# Designing a minibinder for a RimI-like acetylase

The target is an enzyme from Actinomycetes, annotated as resembling the ribosomal protein S18 acetylase RimI. The sequence used may be one domain of it.

Target sequence: MAGLLAGAIAVAYHPVTVDIDRLVVDPSAHRQGIGRALVQDVVRRAEGRMIEVSTGRDNAPARRLYESLGFRTTRDVEVLAGLWVTRYAHCP

Starting binder, 85 residues: SEKEIRPYLAFVVIDEDGNKVIIPMEKSDENFPELEELKFKYLEGNISKEERKKLYKLLKKQKNKTKDPKKRKALQSFMKQLESQ

The site comprises the target's strand residues from Ala2 to Tyr13, a neighbouring strand bearing Arg22 and Val24, and a helix face running from Ile34 to Arg45. The binder pairs its first strand with the target's backbone, while its second strand and two helices touch the surrounding surface.

All structures and changes in binding described here come from computation, and none from measurement. Each variant is built on and compared with the working design, the best one so far.

## The binder's strands and their neighbours

What does changing leucine 9 to isoleucine do in the binder's first strand?

Prediction: Binding is about as strong as before. Either side chain rests against the target's Ala10, so moving the branch point seems to matter little. Leu9 stays.

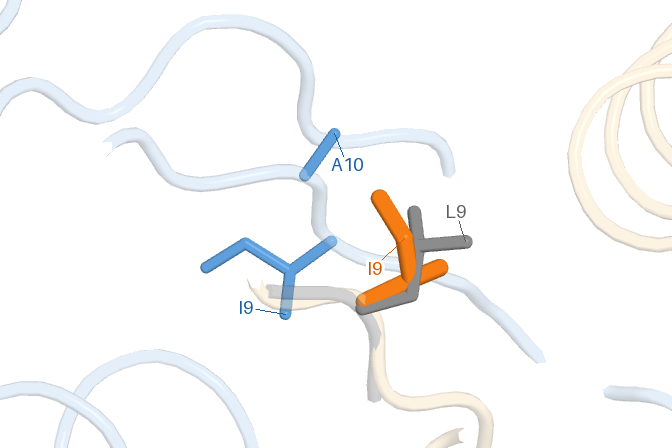
Leucine 9 to isoleucine beside target Ile9 and Ala10, with the old side chain gray, the new one orange and the target's residues blue. The close-ups each come from a single predicted structure, whose polar contacts are dashed; the text follows the consensus of the predictions, so the two can differ.

How does the binder fare with proline 7 to glycine in the first strand and lysine 20 to glutamate in the second?

Prediction: The score hardly moves. Position 7 only grazes target Val11 in both forms. Glu20 still lies against target Ile34 but lacks the lysine's hydrogen bond to the backbone of target Gln32, which suggests that bond is dispensable. Neither substitution is kept.

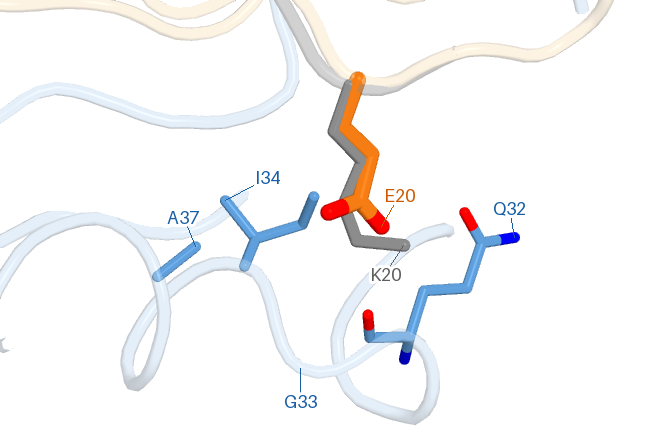
Lysine 20 to glutamate, with target Gln32, Gly33, Ile34 and Ala37.

What follows from valine 12 to phenylalanine, further along the first strand?

Prediction: The complex is about equally stable. Phe12 keeps the backbone hydrogen bonds to target Ala6 and Gly7 and the packing on Ile34 and Leu38, and its side-chain contacts extend to Gly7 and Ala37. Meanwhile binder Lys20 loses touch with target Ile34, so gains and losses may cancel. Val12 remains.

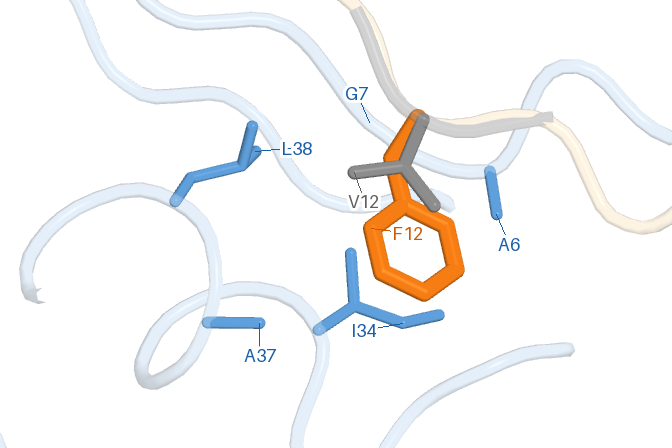
Valine 12 to phenylalanine among target Ala6, Gly7, Ile34, Ala37 and Leu38.

What if tyrosine 8 to alanine, in the first strand, is combined with leucine 43 to asparagine, in the first helix?

Prediction: This variant is expected to be a weaker binder. Ala8 preserves the backbone pairing with target Val11 and still touches Tyr13, but gives up the ring's packing on Val11 and Arg45 and its hydrogen bonds to Asp41 and Arg45. Asn43 bonds to the backbone of target Leu5, yet loses target Ala8 and puts a polar amide on a greasy patch. Either substitution could be responsible, and both are dropped.

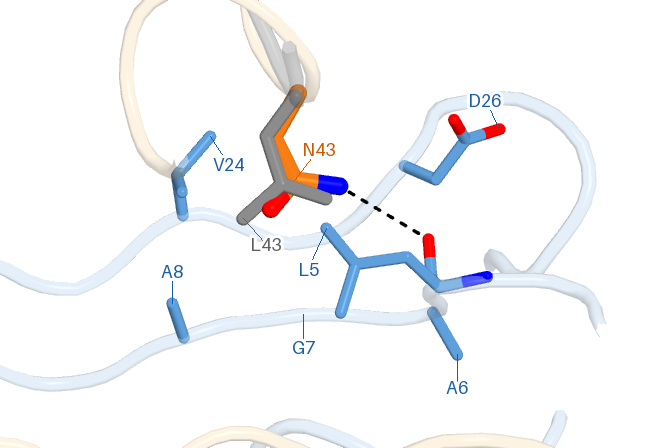
Leucine 43 to asparagine near target Leu5, Gly7, Ala8 and Val24.

How does isoleucine 5 to tyrosine, at the start of the first strand, affect binding?

Prediction: There is no appreciable change. The ring lies against target Ala12 and His14, as the isoleucine does, and finds no new partner for its hydroxyl. Ile5 is retained.

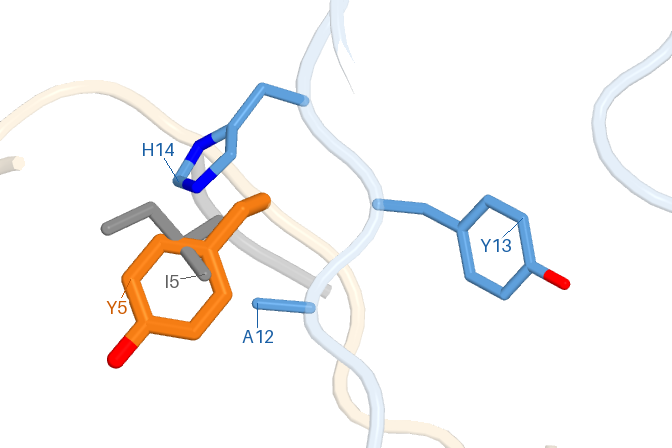
Isoleucine 5 to tyrosine alongside target Ala12, Tyr13 and His14.

What is the effect of glutamate 44 to aspartate in the first helix?

Prediction: The two designs are level by the score. Glu44 only brushes target Val24, whereas the shorter Asp44 forms a salt bridge with target Arg22. Charged groups must shed water to pair up, which may cancel the benefit. The working design keeps Glu44.

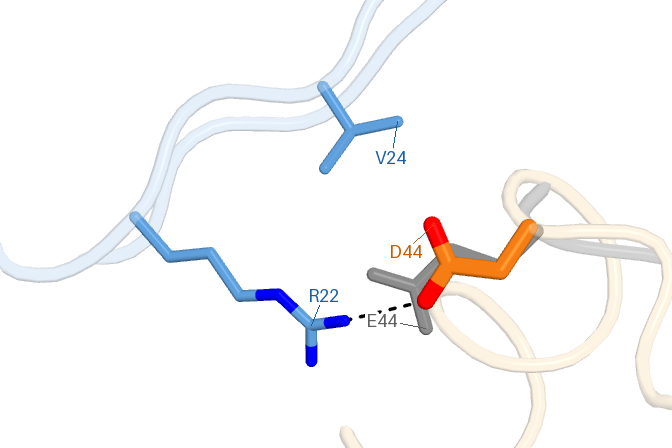
Glutamate 44 to aspartate, with target Arg22 and Val24.

## Facing the target's helix

What happens with valine 12 to leucine?

Prediction: The substitution is predicted to stabilize the complex. Leu12 has the same partners as valine, bonding to the backbone of target Ala6 and Gly7 and packing on Ile34 and Leu38. The longer side chain may fit this hydrophobic surface more snugly, although the contacts alone do not show why, and size cannot be the whole answer given the phenylalanine result. Leu12 enters the working design.

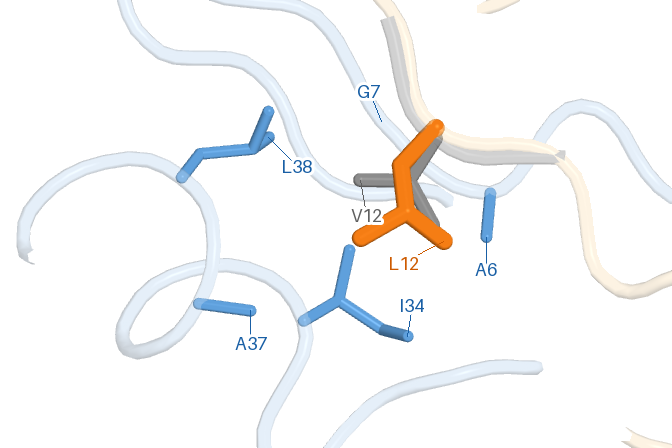
Valine 12 to leucine, with target Ala6, Gly7, Ile34 and Leu38.

How does the second strand respond to isoleucine 22 to phenylalanine?

Prediction: Binding is much weaker. Both residues lie against target Leu38 and Asp41, so no lost partner accounts for the drop. A rigid ring may be hard to accommodate between the binder's strand and the target's helix. Ile22 stays.

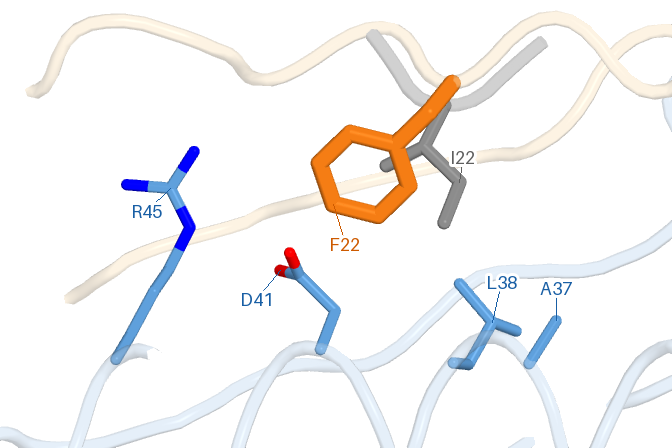
Isoleucine 22 to phenylalanine opposite target Ala37, Leu38, Asp41 and Arg45.

What comes of leucine 12 to proline together with isoleucine 22 to valine?

Prediction: The variant is far inferior by the score. Proline has no backbone NH to donate and suits strands poorly. With Pro12, the hydrogen bonds to target Ala6 and Gly7 disappear, along with the packing on Leu38, and Ile34 is only grazed. The shorter Val22 makes no lasting contact with the target. Broken strand pairing is a plausible cause, but the two effects cannot be separated. Both substitutions are discarded.

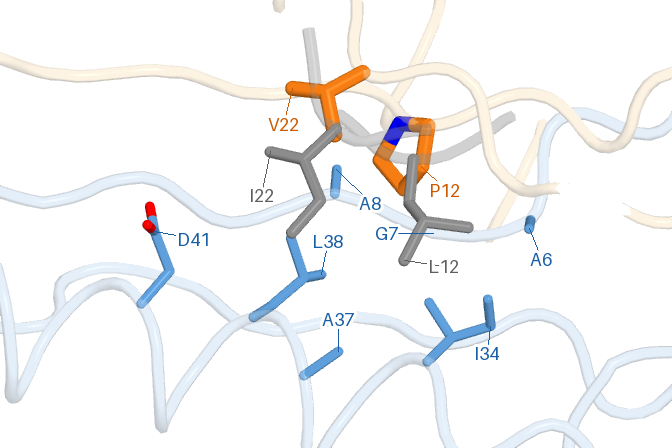
Leucine 12 to proline and isoleucine 22 to valine, with target Ala6, Gly7, Ile34, Leu38 and Asp41.

## Around the target's Leu5

What does phenylalanine 78 to isoleucine do in the binder's third helix?

Prediction: It destabilizes the complex. Phe78 covers target Gly3 and Leu5, while Ile78 touches Leu4 and Leu5. Nearby, binder Val13 loses its hold on target Gly3 and Leu5, and Ile14 changes partners. The flat ring may help seat the binder's strand against this stretch of the target. Phe78 is retained.

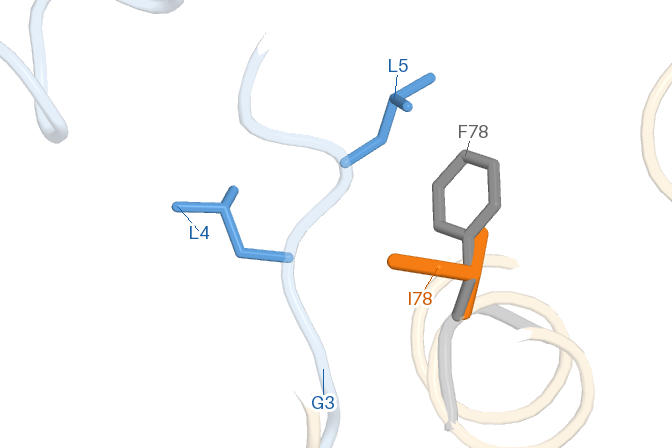
Phenylalanine 78 to isoleucine beside target Gly3, Leu4 and Leu5.

And lysine 39 to valine, in the first helix?

Prediction: A stronger binder is expected. Lys39 leans on target Leu5, whereas Val39 only skims Leu5 and Ala8, so direct packing does not explain the gain. Elsewhere, binder Glu16, Ile22 and Phe40 pick up contacts with target Ala2, Ala37 and Ile9, respectively, while Ile14 leaves target Met1. Removing a long, charged side chain from a hydrophobic area may let the surfaces settle together. Val39 is carried forward.

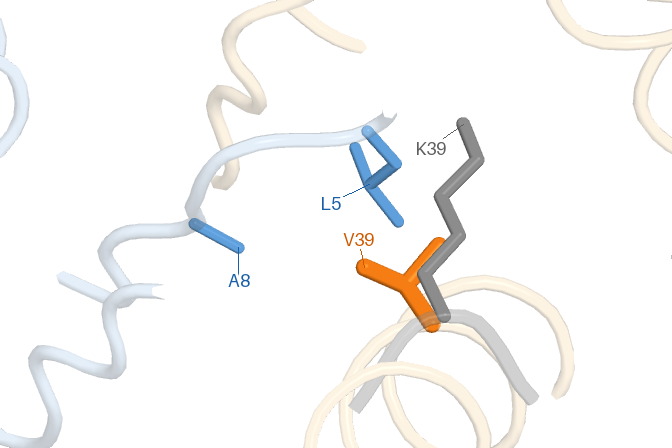
Lysine 39 to valine, with target Leu5 and Ala8.

How does the same helix take tyrosine 42 to tryptophan plus leucine 43 to phenylalanine?

Prediction: Predicted binding is weaker. Trp42 rests on target Leu5 as the tyrosine does. Phe43 keeps the leucine's contacts with target Leu5, Gly7, Ala8 and Val24 and adds Ala6 and Asp26. Since no partner is lost, crowding is a possible explanation, though this variant cannot show which ring is at fault. Neither is adopted.

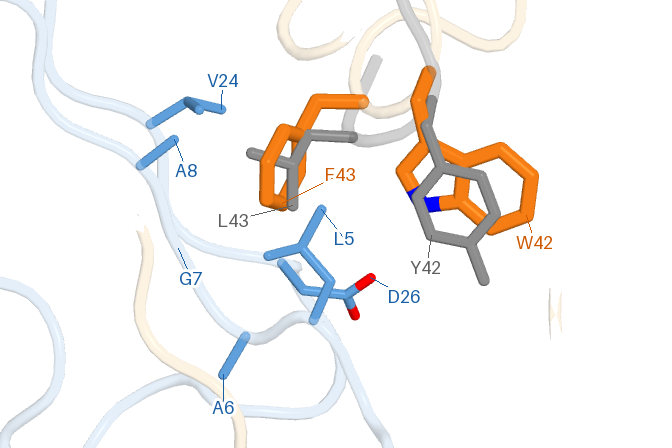
Tyrosine 42 to tryptophan and leucine 43 to phenylalanine around target Leu5, Ala8, Val24 and Asp26.

## Near the target's Asp21 and Arg45

What results from proline 7 to arginine and proline 24 to isoleucine, one in each strand?

Prediction: The pair is superior by the score. Both prolines sit at the fringe of contact. Arg7 now makes a salt bridge with target Asp21, and Ile24 lies against target Arg45. Binder Lys3 also gains a backbone hydrogen bond to target His14. These gains apparently outweigh the loss of binder Tyr8's hydrogen bonds to target Asp41 and Arg45, and the approach of binder Glu4 to the like-charged Asp21. The credit belongs to the pair, and both join the working design.

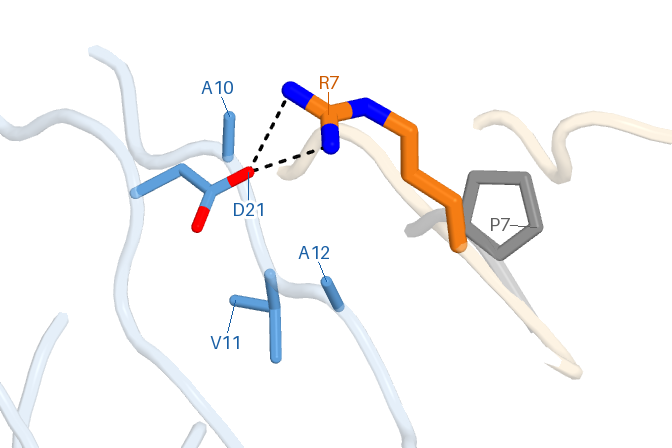
Proline 7 to arginine, with target Ala10, Val11, Ala12 and Asp21.

What difference does isoleucine 24 to valine make?

Prediction: Very little, by the score. Val24 scarcely reaches target Arg45, so close packing there seems unnecessary. The preceding gain may owe more to Arg7 or to removing the prolines. Ile24 stays.

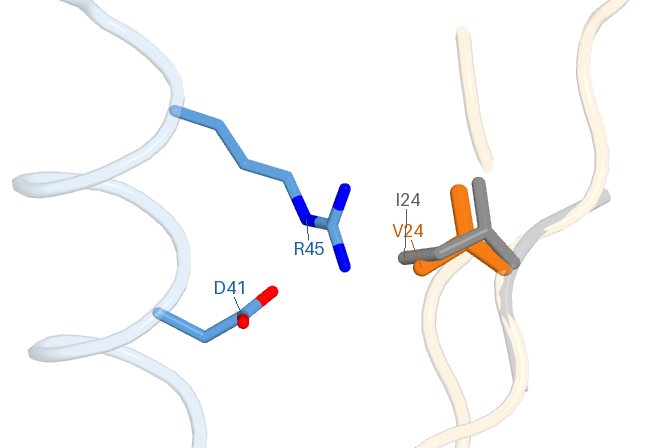
Isoleucine 24 to valine near target Asp41 and Arg45.

## Along the target's paired strand

How does leucine 43 to phenylalanine behave on its own?

Prediction: Binding is essentially unchanged. The ring adds target Ala6 to the leucine's partners, while binder Glu44 slips off target Val24. This tolerance points to Trp42, or the two rings together, as the problem in the earlier pair, although the working design has changed since then. Leu43 remains.

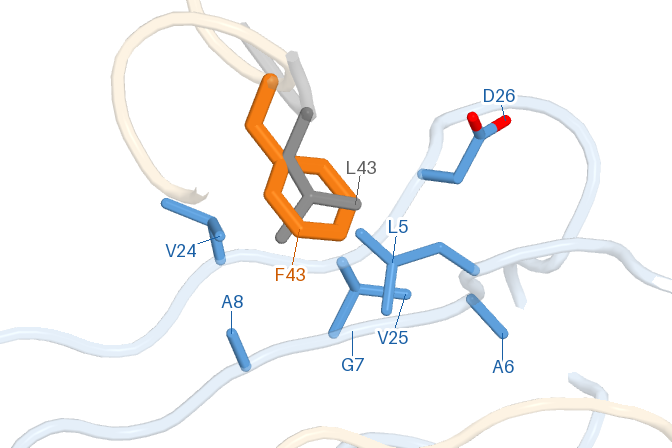
Leucine 43 to phenylalanine, with target Leu5, Ala6, Gly7, Ala8, Val24 and Asp26.

What about leucine 12 to phenylalanine?

Prediction: The complex is neither stabilized nor destabilized to any clear degree. Phe12 preserves the backbone bonds and helix packing and also reaches target Ala37, but binder Val13 and Ile22 lose contact with target Leu5 and Leu38, respectively. The ring again seems to trade its neighbours' contacts for its own. It ties with valine in one background and leucine in another, so fine rankings here deserve caution. Leu12 is kept.

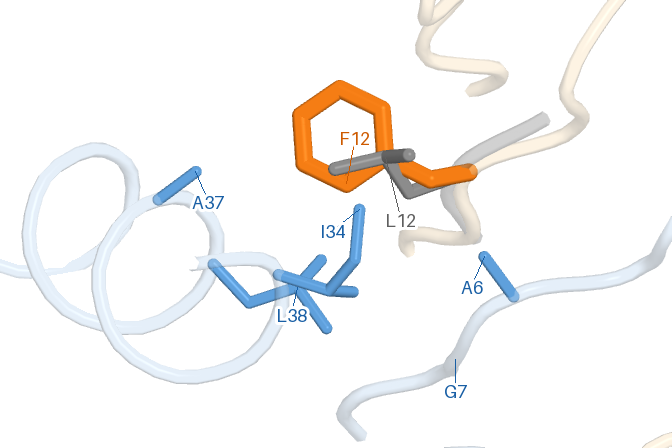
Leucine 12 to phenylalanine facing target Ile34, Ala37 and Leu38.

What is the outcome of glutamate 2 to arginine, in the N-terminal loop, with leucine 9 to aspartate?

Prediction: The pair destabilizes the complex. Glu2 lies against target His14 and makes a backbone hydrogen bond to it, but Arg2 finds no stable partner. Binder Lys3 and Glu4 also let go of target His14 and Ala12. Where Leu9 merely brushes target Ala8 and Ile9, Asp9 touches Ala10 and bonds to the backbone of Val11, at the price of placing a charge among nonpolar residues. The loosened loop, that charge or both could be the cause. Neither substitution is kept.

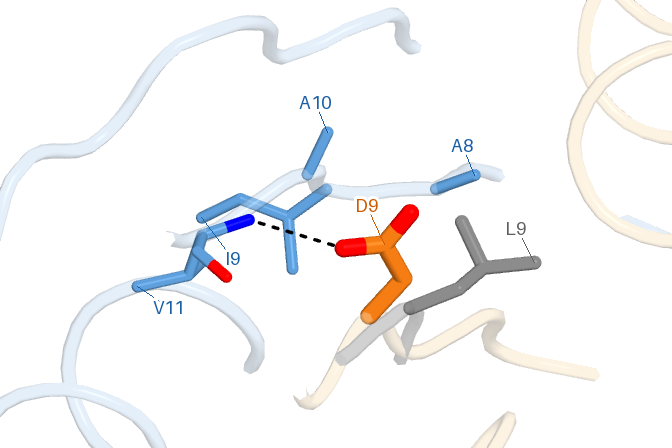
Leucine 9 to aspartate beside target Ala8, Ile9, Ala10 and Val11.

## What this target wants from a binder

The best design carries valine 12 to leucine, lysine 39 to valine, proline 7 to arginine and proline 24 to isoleucine. It is expected to be a much stronger binder than the starting design, and its interface is modelled with confidence.

Final sequence: SEKEIRRYLAFLVIDEDGNKVIIIMEKSDENFPELEELVFKYLEGNISKEERKKLYKLLKKQKNKTKDPKKRKALQSFMKQLESQ

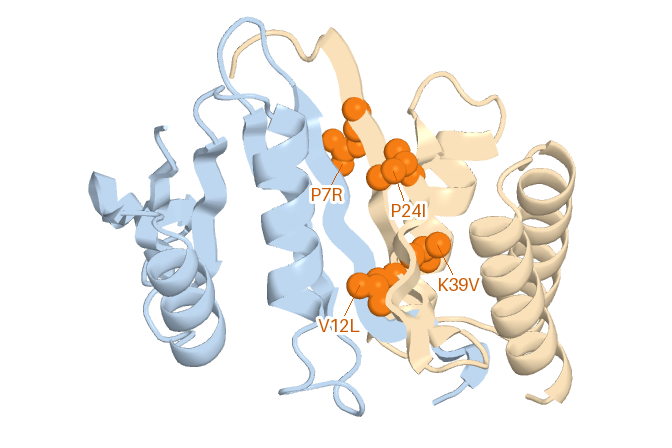
The whole final complex, with the target pale blue, the binder pale orange and the side chains that differ from the start as orange spheres.

The predictions favor an unbroken strand pairing, made through the backbones of binder residues 5, 6, 8, 10, 12 and 14. Facing the target's helix, they favor a hydrophobic residue at 12, with leucine ahead of valine and phenylalanine tolerated, along with isoleucine at 22 and the existing Tyr8.

Around the target's Leu5, they favor Phe78, valine over lysine at 39, the existing Tyr42, and leucine or phenylalanine at 43. Binder Phe40 spans both target strands, though no variant tests it. Toward the edges, they favor Arg7 opposite target Asp21 combined with isoleucine or valine at 24, and a loop that stays against target His14.

The predictions argue against phenylalanine at 22 and isoleucine at 78. Proline at 12, tryptophan at 42 and polar or charged residues at 9 and 43 are also suspect, though each appears only alongside another substitution. An added contact, even a salt bridge, does not by itself make predicted binding stronger.